Q: The target is a DUF1476 domain-containing protein from an unclassified Bradyrhizobium: MTTFDKREEAFEKKFALEADLKFKAEARGNRLFALWAAEQLGLTGDAAVAYAKEQLAAVFAEGGETAVIRKITGDFAAKGLNFTPDNIRIRWREFFAEALAQLKTGG

The starting binder is this nanobody, numbered sequentially: QVQLVEYGGGSVQAGGYLRLSCVASGSSIDDYDMGWYRQAPGKERELVASIFPLDITYYADSVKGRFTISRDNAKNTVYLQMNSLKPEDTAVYYCAADSWRRPGEEYWGQGTQVTVSS

Modelled complex:
Amino acid sequence: MTTFDKREEAFEKKFALEADLKFKAEARGNRLFALWAAEQLGLTGDAAVAYAKEQLAAVFAEGGETAVIRKITGDFAAKGLNFTPDNIRIRWREFFAEALAQLKTGG
Amino acid sequence: QVQLVEYGGGSVQAGGYLRLSCVASGSSIDDYDMGWYRQAPGKERELVASIFPLDITYYADSVKGRFTISRDNAKNTVYLQMNSLKPEDTAVYYCAADSWRRPGEEYWGQGTQVTVSS
């Protein structure tokens, strides 16, 4: 195995690890965000978890993140909460950053 | 708190199949995002498959079309059906649970060895 081959193998390992970390951060961040959204709607306990799960299942369906943000924006408006789609998107990205930080510290 | 125990590992020839089981106790698997990970000697642990609410699934590119994750809530068990096994699938396979109620609280099984011979 040449030095060049060892570098290629190292890049492949790093790339695979980064993809796993990104996926884990997205999954954890999405759960934190969805539970936060449920809390804003005044949901608690099993109802909050059920709402959160429904929203996140939709992320993997057609429309993805954009559709979920629109739905949550509408749900918030129906409860008199004045969040714009951009406000919600920013909050969602904050949860992703928090999740990533947790995972990088070994948690 | 959930405790996870993996079953179904073993040795098999390339092209063969195995079915792993992850039996959970202490809590319902419905309260967790469940996943299978694997770690080969000298390599980092990698995500293989995950199962989310409404049975939405995710697969690493290396196993798509060959592996299937599923759950049976009545048996509190998650499965990994592994078909068309390759030597590069040789690893210790771990079941993992990530809590919905306390995101970031992860629980891991002790792992089960899968060995695929040429």

All structures and binding effects here are computed predictions, not laboratory measurements.

How does F52L, in the binder's CDR2, fare against the starting design?

A: It is predicted to fare far better and becomes the running best. Leucine keeps phenylalanine's contacts with target F23 and F60, trading A27 for L56. Binder S50 also reaches target F23, so the smaller side chain may let this hydrophobic patch fit more snugly.

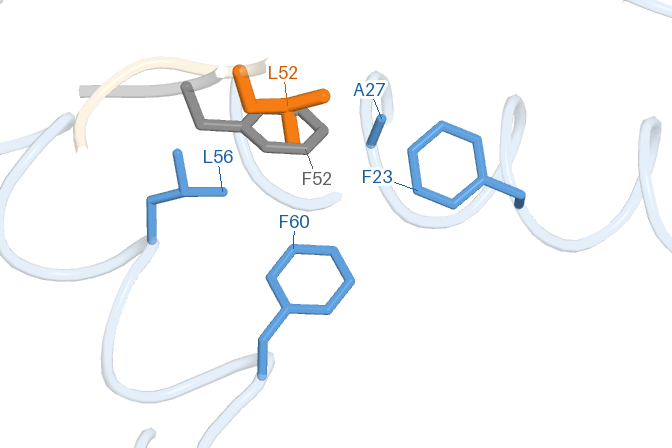
F52L beside target F23, A27, L56 and F60, with the old side chain gray, the new orange and target residues blue. Here and below, any dashes link polar atoms that lie close in one sampled model; a bond that most other predictions lack is treated as absent in the text.

Q: Does Y58R, also in CDR2, leave affinity intact?

A: No, predicted affinity drops sharply. Tyrosine hydrogen-bonds to target D20 and rests against D20 and F23. Arginine keeps only F23, forming no salt bridge despite its complementary charge.

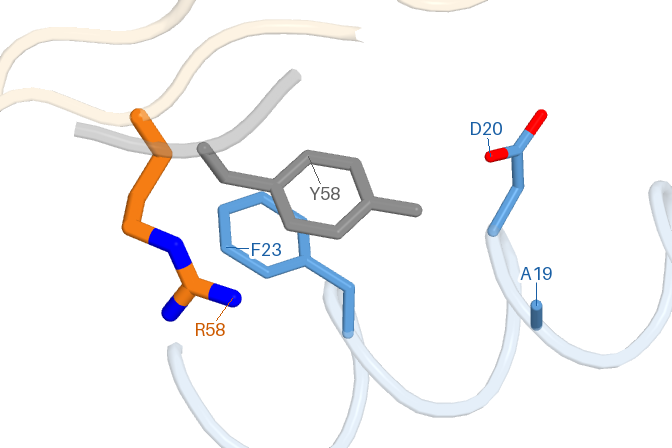
Y58R near target A19, D20 and F23.

Q: Is it correct that L52R outperforms the running best?

A: Incorrect; it is predicted to underperform. Arginine retains target F60 but loses F23 and L56. A charge probably suits this nonpolar patch poorly.

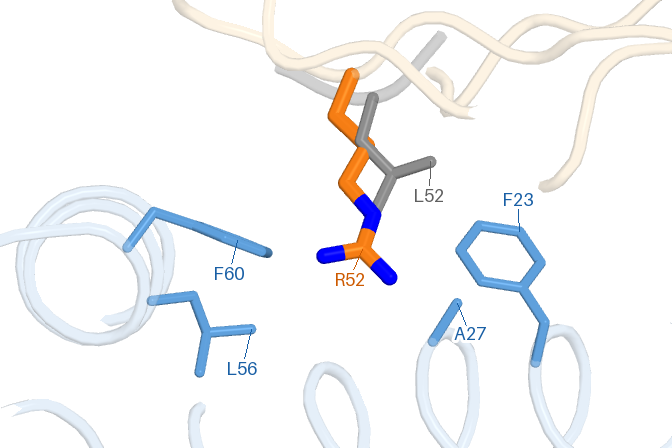
L52R among target F23, A27, L56 and F60.

Q: What's the verdict on S99D, in CDR3?

A: Unfavourable, with weaker predicted binding. Both serine and aspartate only graze target R31, while binder D98 stops packing against it. The added charge finds no partner, though the contacts explain little.

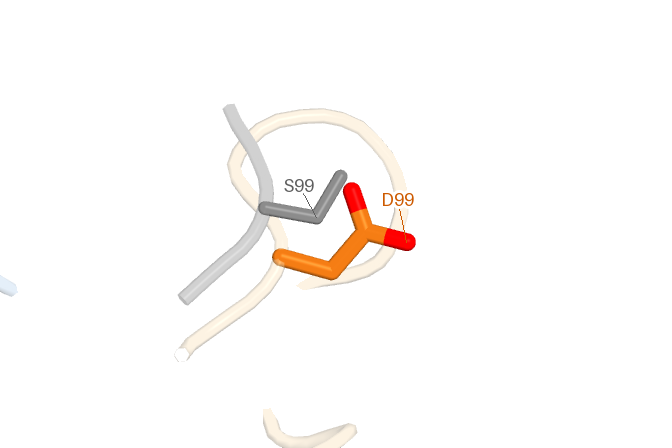
S99D, with no target residue close enough to draw.

Q: Does D33F, in CDR1, compromise binding?

A: Yes, severely, in the prediction. Phenylalanine touches target A27, R31 and L56 but gives up aspartate's salt bridge with R31. The extra nonpolar contact apparently cannot replace that pairing.

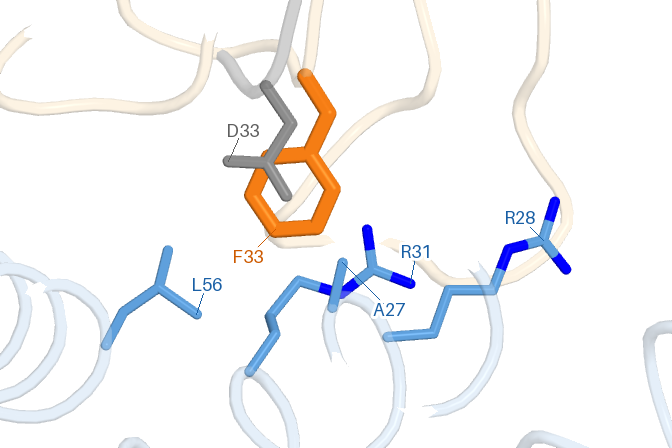
D33F beside target A27, R28, R31 and L56.

Q: Does binding get worse or better with P53S, in CDR2?

A: Better, the prediction says, so it is carried forward. Proline lies against target K53 and L56, whereas serine just brushes K53. Binder L52 shifts from target L56 and F60 to A27, and framework Y37 reaches target K24. Removing proline's rigidity may let the loop resettle.

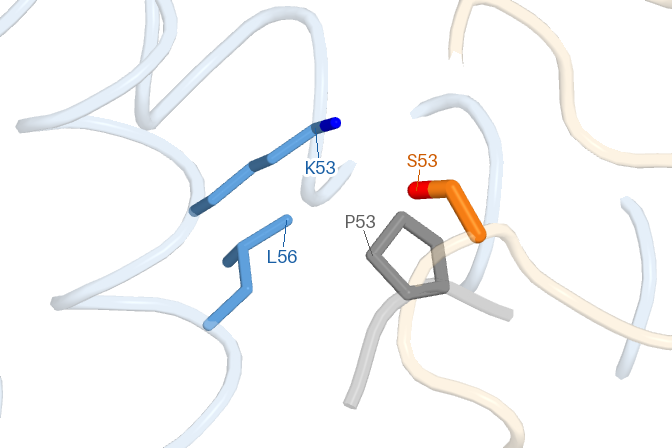
P53S near target K53 and L56.

Q: How does I56F with Y58R, both in CDR2, fare against the running best?

A: Far worse, as modelled. Binder position 56 touches target F60 either way, but arginine forfeits tyrosine's hydrogen bonds to target D20, including one to its backbone. Y58R was damaging alone earlier, making it the likelier cause.

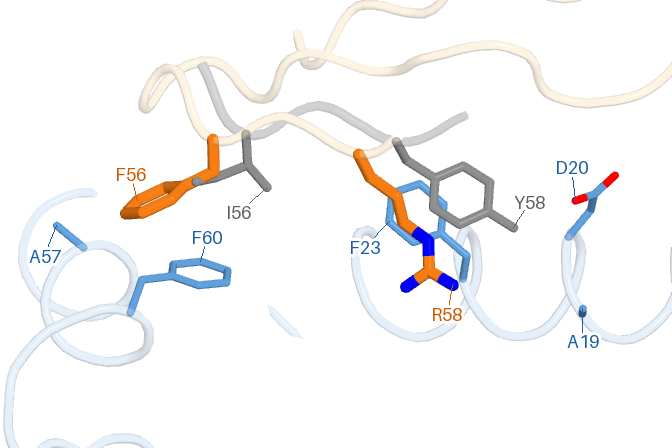
I56F and Y58R near target D20, F23 and F60.

Q: Does Y58L with R101F, in CDR3, leave affinity intact?

A: No, predicted affinity falls steeply. Neither new side chain could recreate the old polar links, binder Y58 to target D20 and binder R101 to target D46. No reliable bound arrangement emerges, so the new contacts and each substitution's share are unknown.

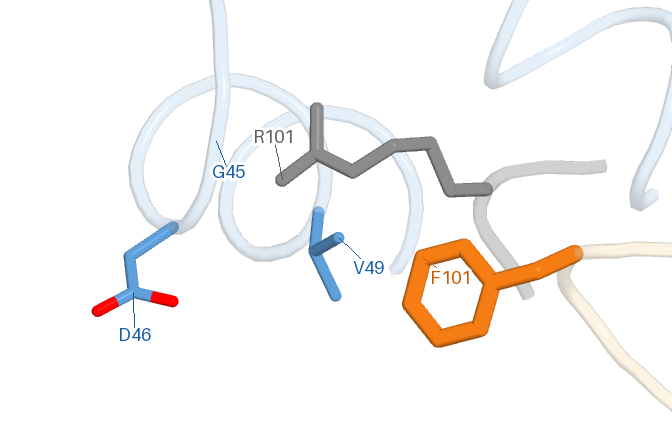
R101F near target G45, D46 and V49.

Q: Does L54G with I56F, both in CDR2, outperform the running best?

A: Yes, it is predicted to, and both are carried forward. Glycine gives up leucine's contact with target L56, while phenylalanine spans target F23 and F60, where isoleucine reached only F60. Binder L52 also regains target F60. Aromatic packing and a more flexible loop could each help, but neither substitution is tested alone.

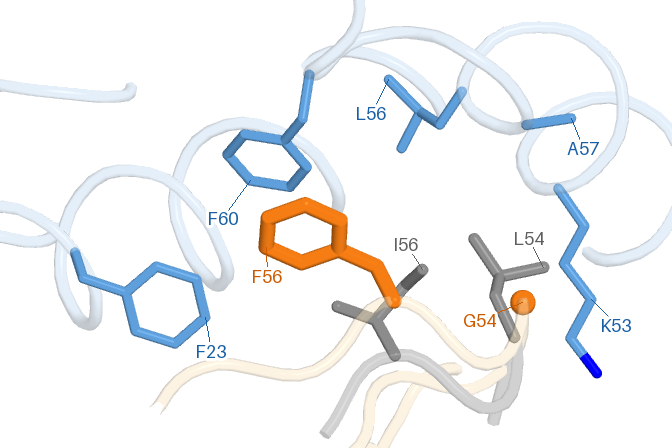
L54G and I56F near target F23, L56 and F60.

Q: What's the verdict on D31F in CDR1 with S99Y in CDR3?

A: Very unfavourable, with much weaker predicted binding. Binder D31 only skims target K53, as binder S99 does target R31. With two bulky rings there, the complex cannot be placed with confidence, so the cause remains unclear.

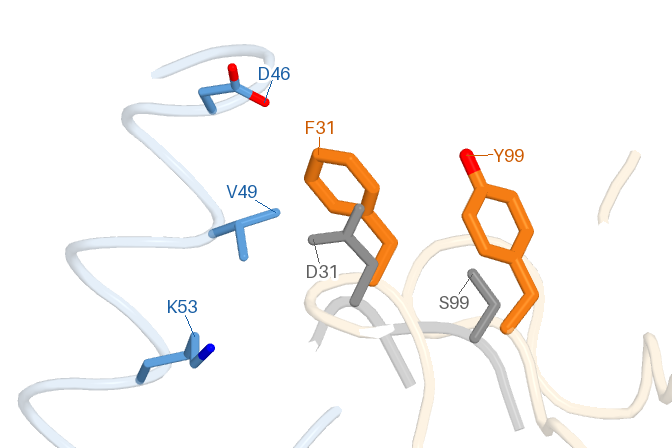
D31F and S99Y near target D46, V49 and K53.

Q: Does Y58W with W100Y, in CDR3, compromise binding?

A: Yes, it is expected to. Tryptophan at binder position 58 adds target A19 but loses the hydrogen bonds to D20. Tyrosine at binder position 100 keeps target R31 and K53 but lets go of V49, A52 and L56. Either loss could be responsible.

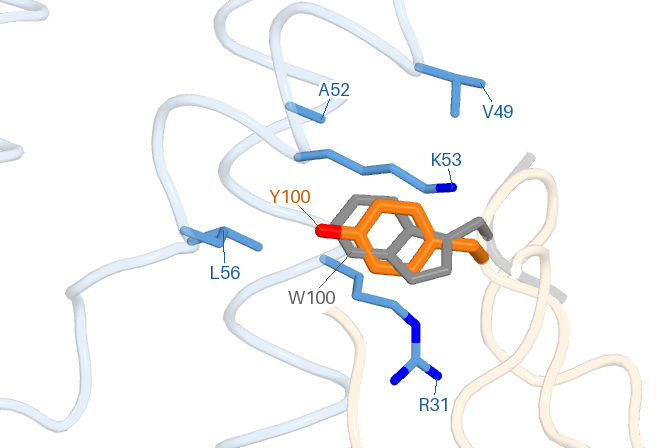
W100Y among target R31, V49, A52, K53 and L56.

Q: Does binding get worse or better with S50L, in CDR2?

A: Most likely neither, by the prediction, so serine stays. Leucine keeps target F23 and adds K24. That lysine gains polar links to binder Y37 and E106 but loses binder L47, so the changes may offset one another.

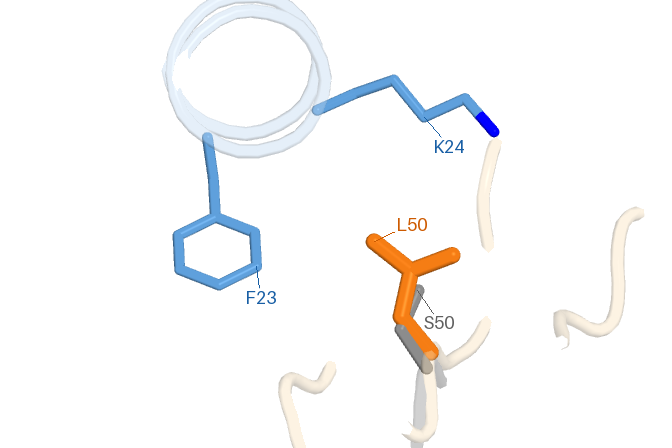
S50L beside target F23 and K24.

Q: How does F56H with R101N fare against the running best?

A: It is predicted to fare worse. Histidine still touches target F23 and F60, though it is more polar. Asparagine loses arginine's salt bridge with target D46 and merely brushes L35 and V49. That lost bridge is a plausible cause, but the substitutions cannot be separated.

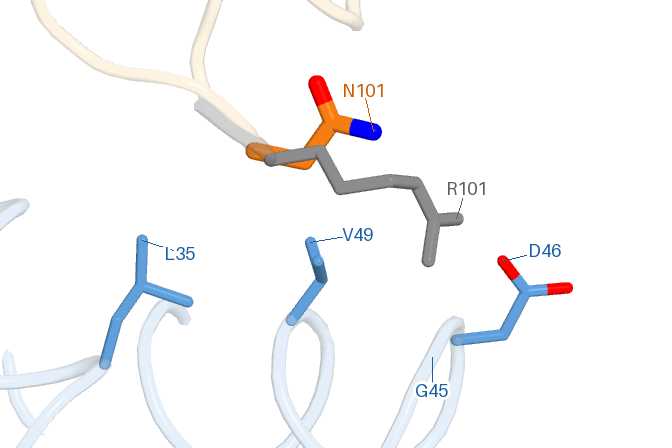
R101N near target L35, G45, D46 and V49.

Q: Does L52W leave affinity intact?

A: No, computed affinity drops greatly. Tryptophan keeps target F60 and gains L56 but loses F23 and A27, and binder Y58 no longer packs against target D20. Leucine also beat phenylalanine here, suggesting that large rings crowd the site.

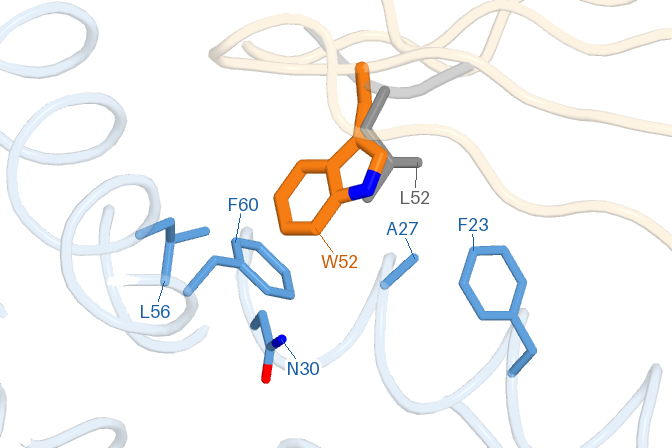
L52W among target F23, A27, N30, L56 and F60.

Q: Is it correct that G104N, in CDR3, outperforms the running best?

A: Incorrect; predicted performance is on par, and glycine stays. Asparagine turns a glancing contact with target Q102 into a hydrogen bond. However, binder D98 loses its salt bridge with target R28, perhaps cancelling the gain.

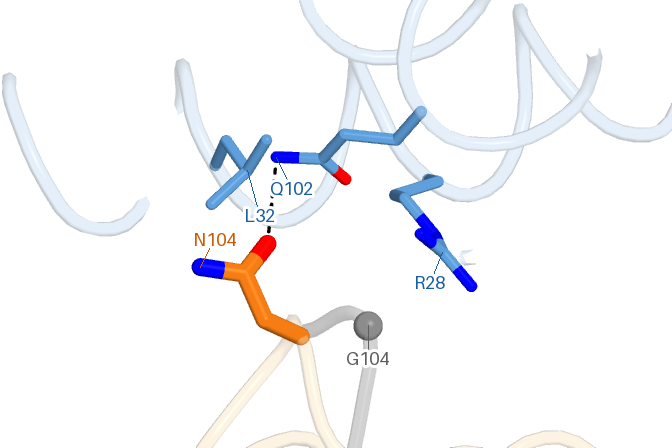
G104N near target R28, L32 and Q102.

Q: What's the verdict on E106S, in CDR3?

A: Neutral, with predicted binding about unchanged, so glutamate stays. Serine scarcely reaches target R28, which loses its salt bridges with both binder E106 and D98. These pairings appear to contribute little.

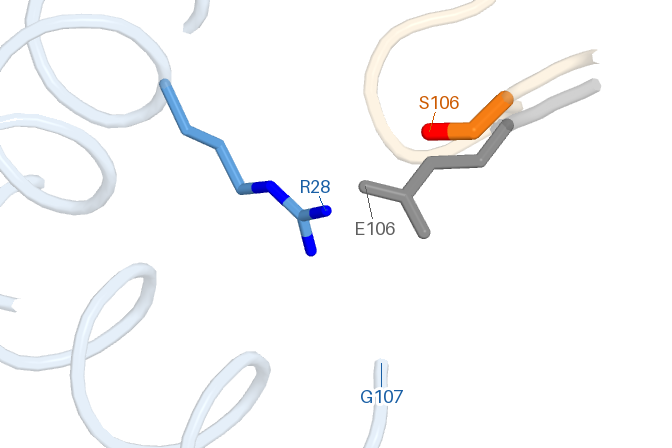
E106S near target R28 and G107.

Q: Which design comes out best overall?

A: The one carrying F52L, P53S, L54G and I56F, predicted to bind far better than the start: QVQLVEYGGGSVQAGGYLRLSCVASGSSIDDYDMGWYRQAPGKERELVASILSGDFTYYADSVKGRFTISRDNAKNTVYLQMNSLKPEDTAVYYCAADSWRRPGEEYWGQGTQVTVSS

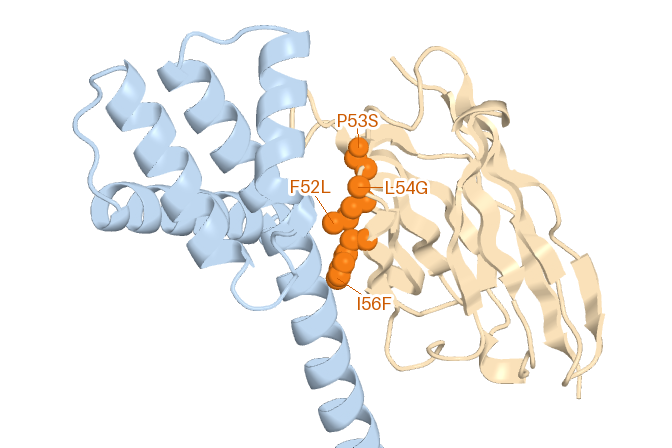
The final complex, with the target pale blue, the binder pale orange and the changed side chains as orange spheres.

Q: What does this target want from a binder?

A: The predictions favor hydrophobic CDR2 side chains against target F23, A27 and F60: leucine at binder position 52 and, less certainly, phenylalanine at 56, alongside serine at 53 and perhaps glycine at 54.

They also favor keeping binder Y58 hydrogen-bonded to target D20, and binder D33 paired with target R31. Binder R101 against target D46, and binder W100 across target R31, V49, A52, K53 and L56, look worth keeping too, though each was changed only in combination. Binder positions 50, 104 and 106 tolerate the substitutions tried.

They disfavor arginine or large rings at binder position 52, aspartate at 99, bulky rings at 31 and 99 together, and giving up the polar links to target D20 or R31.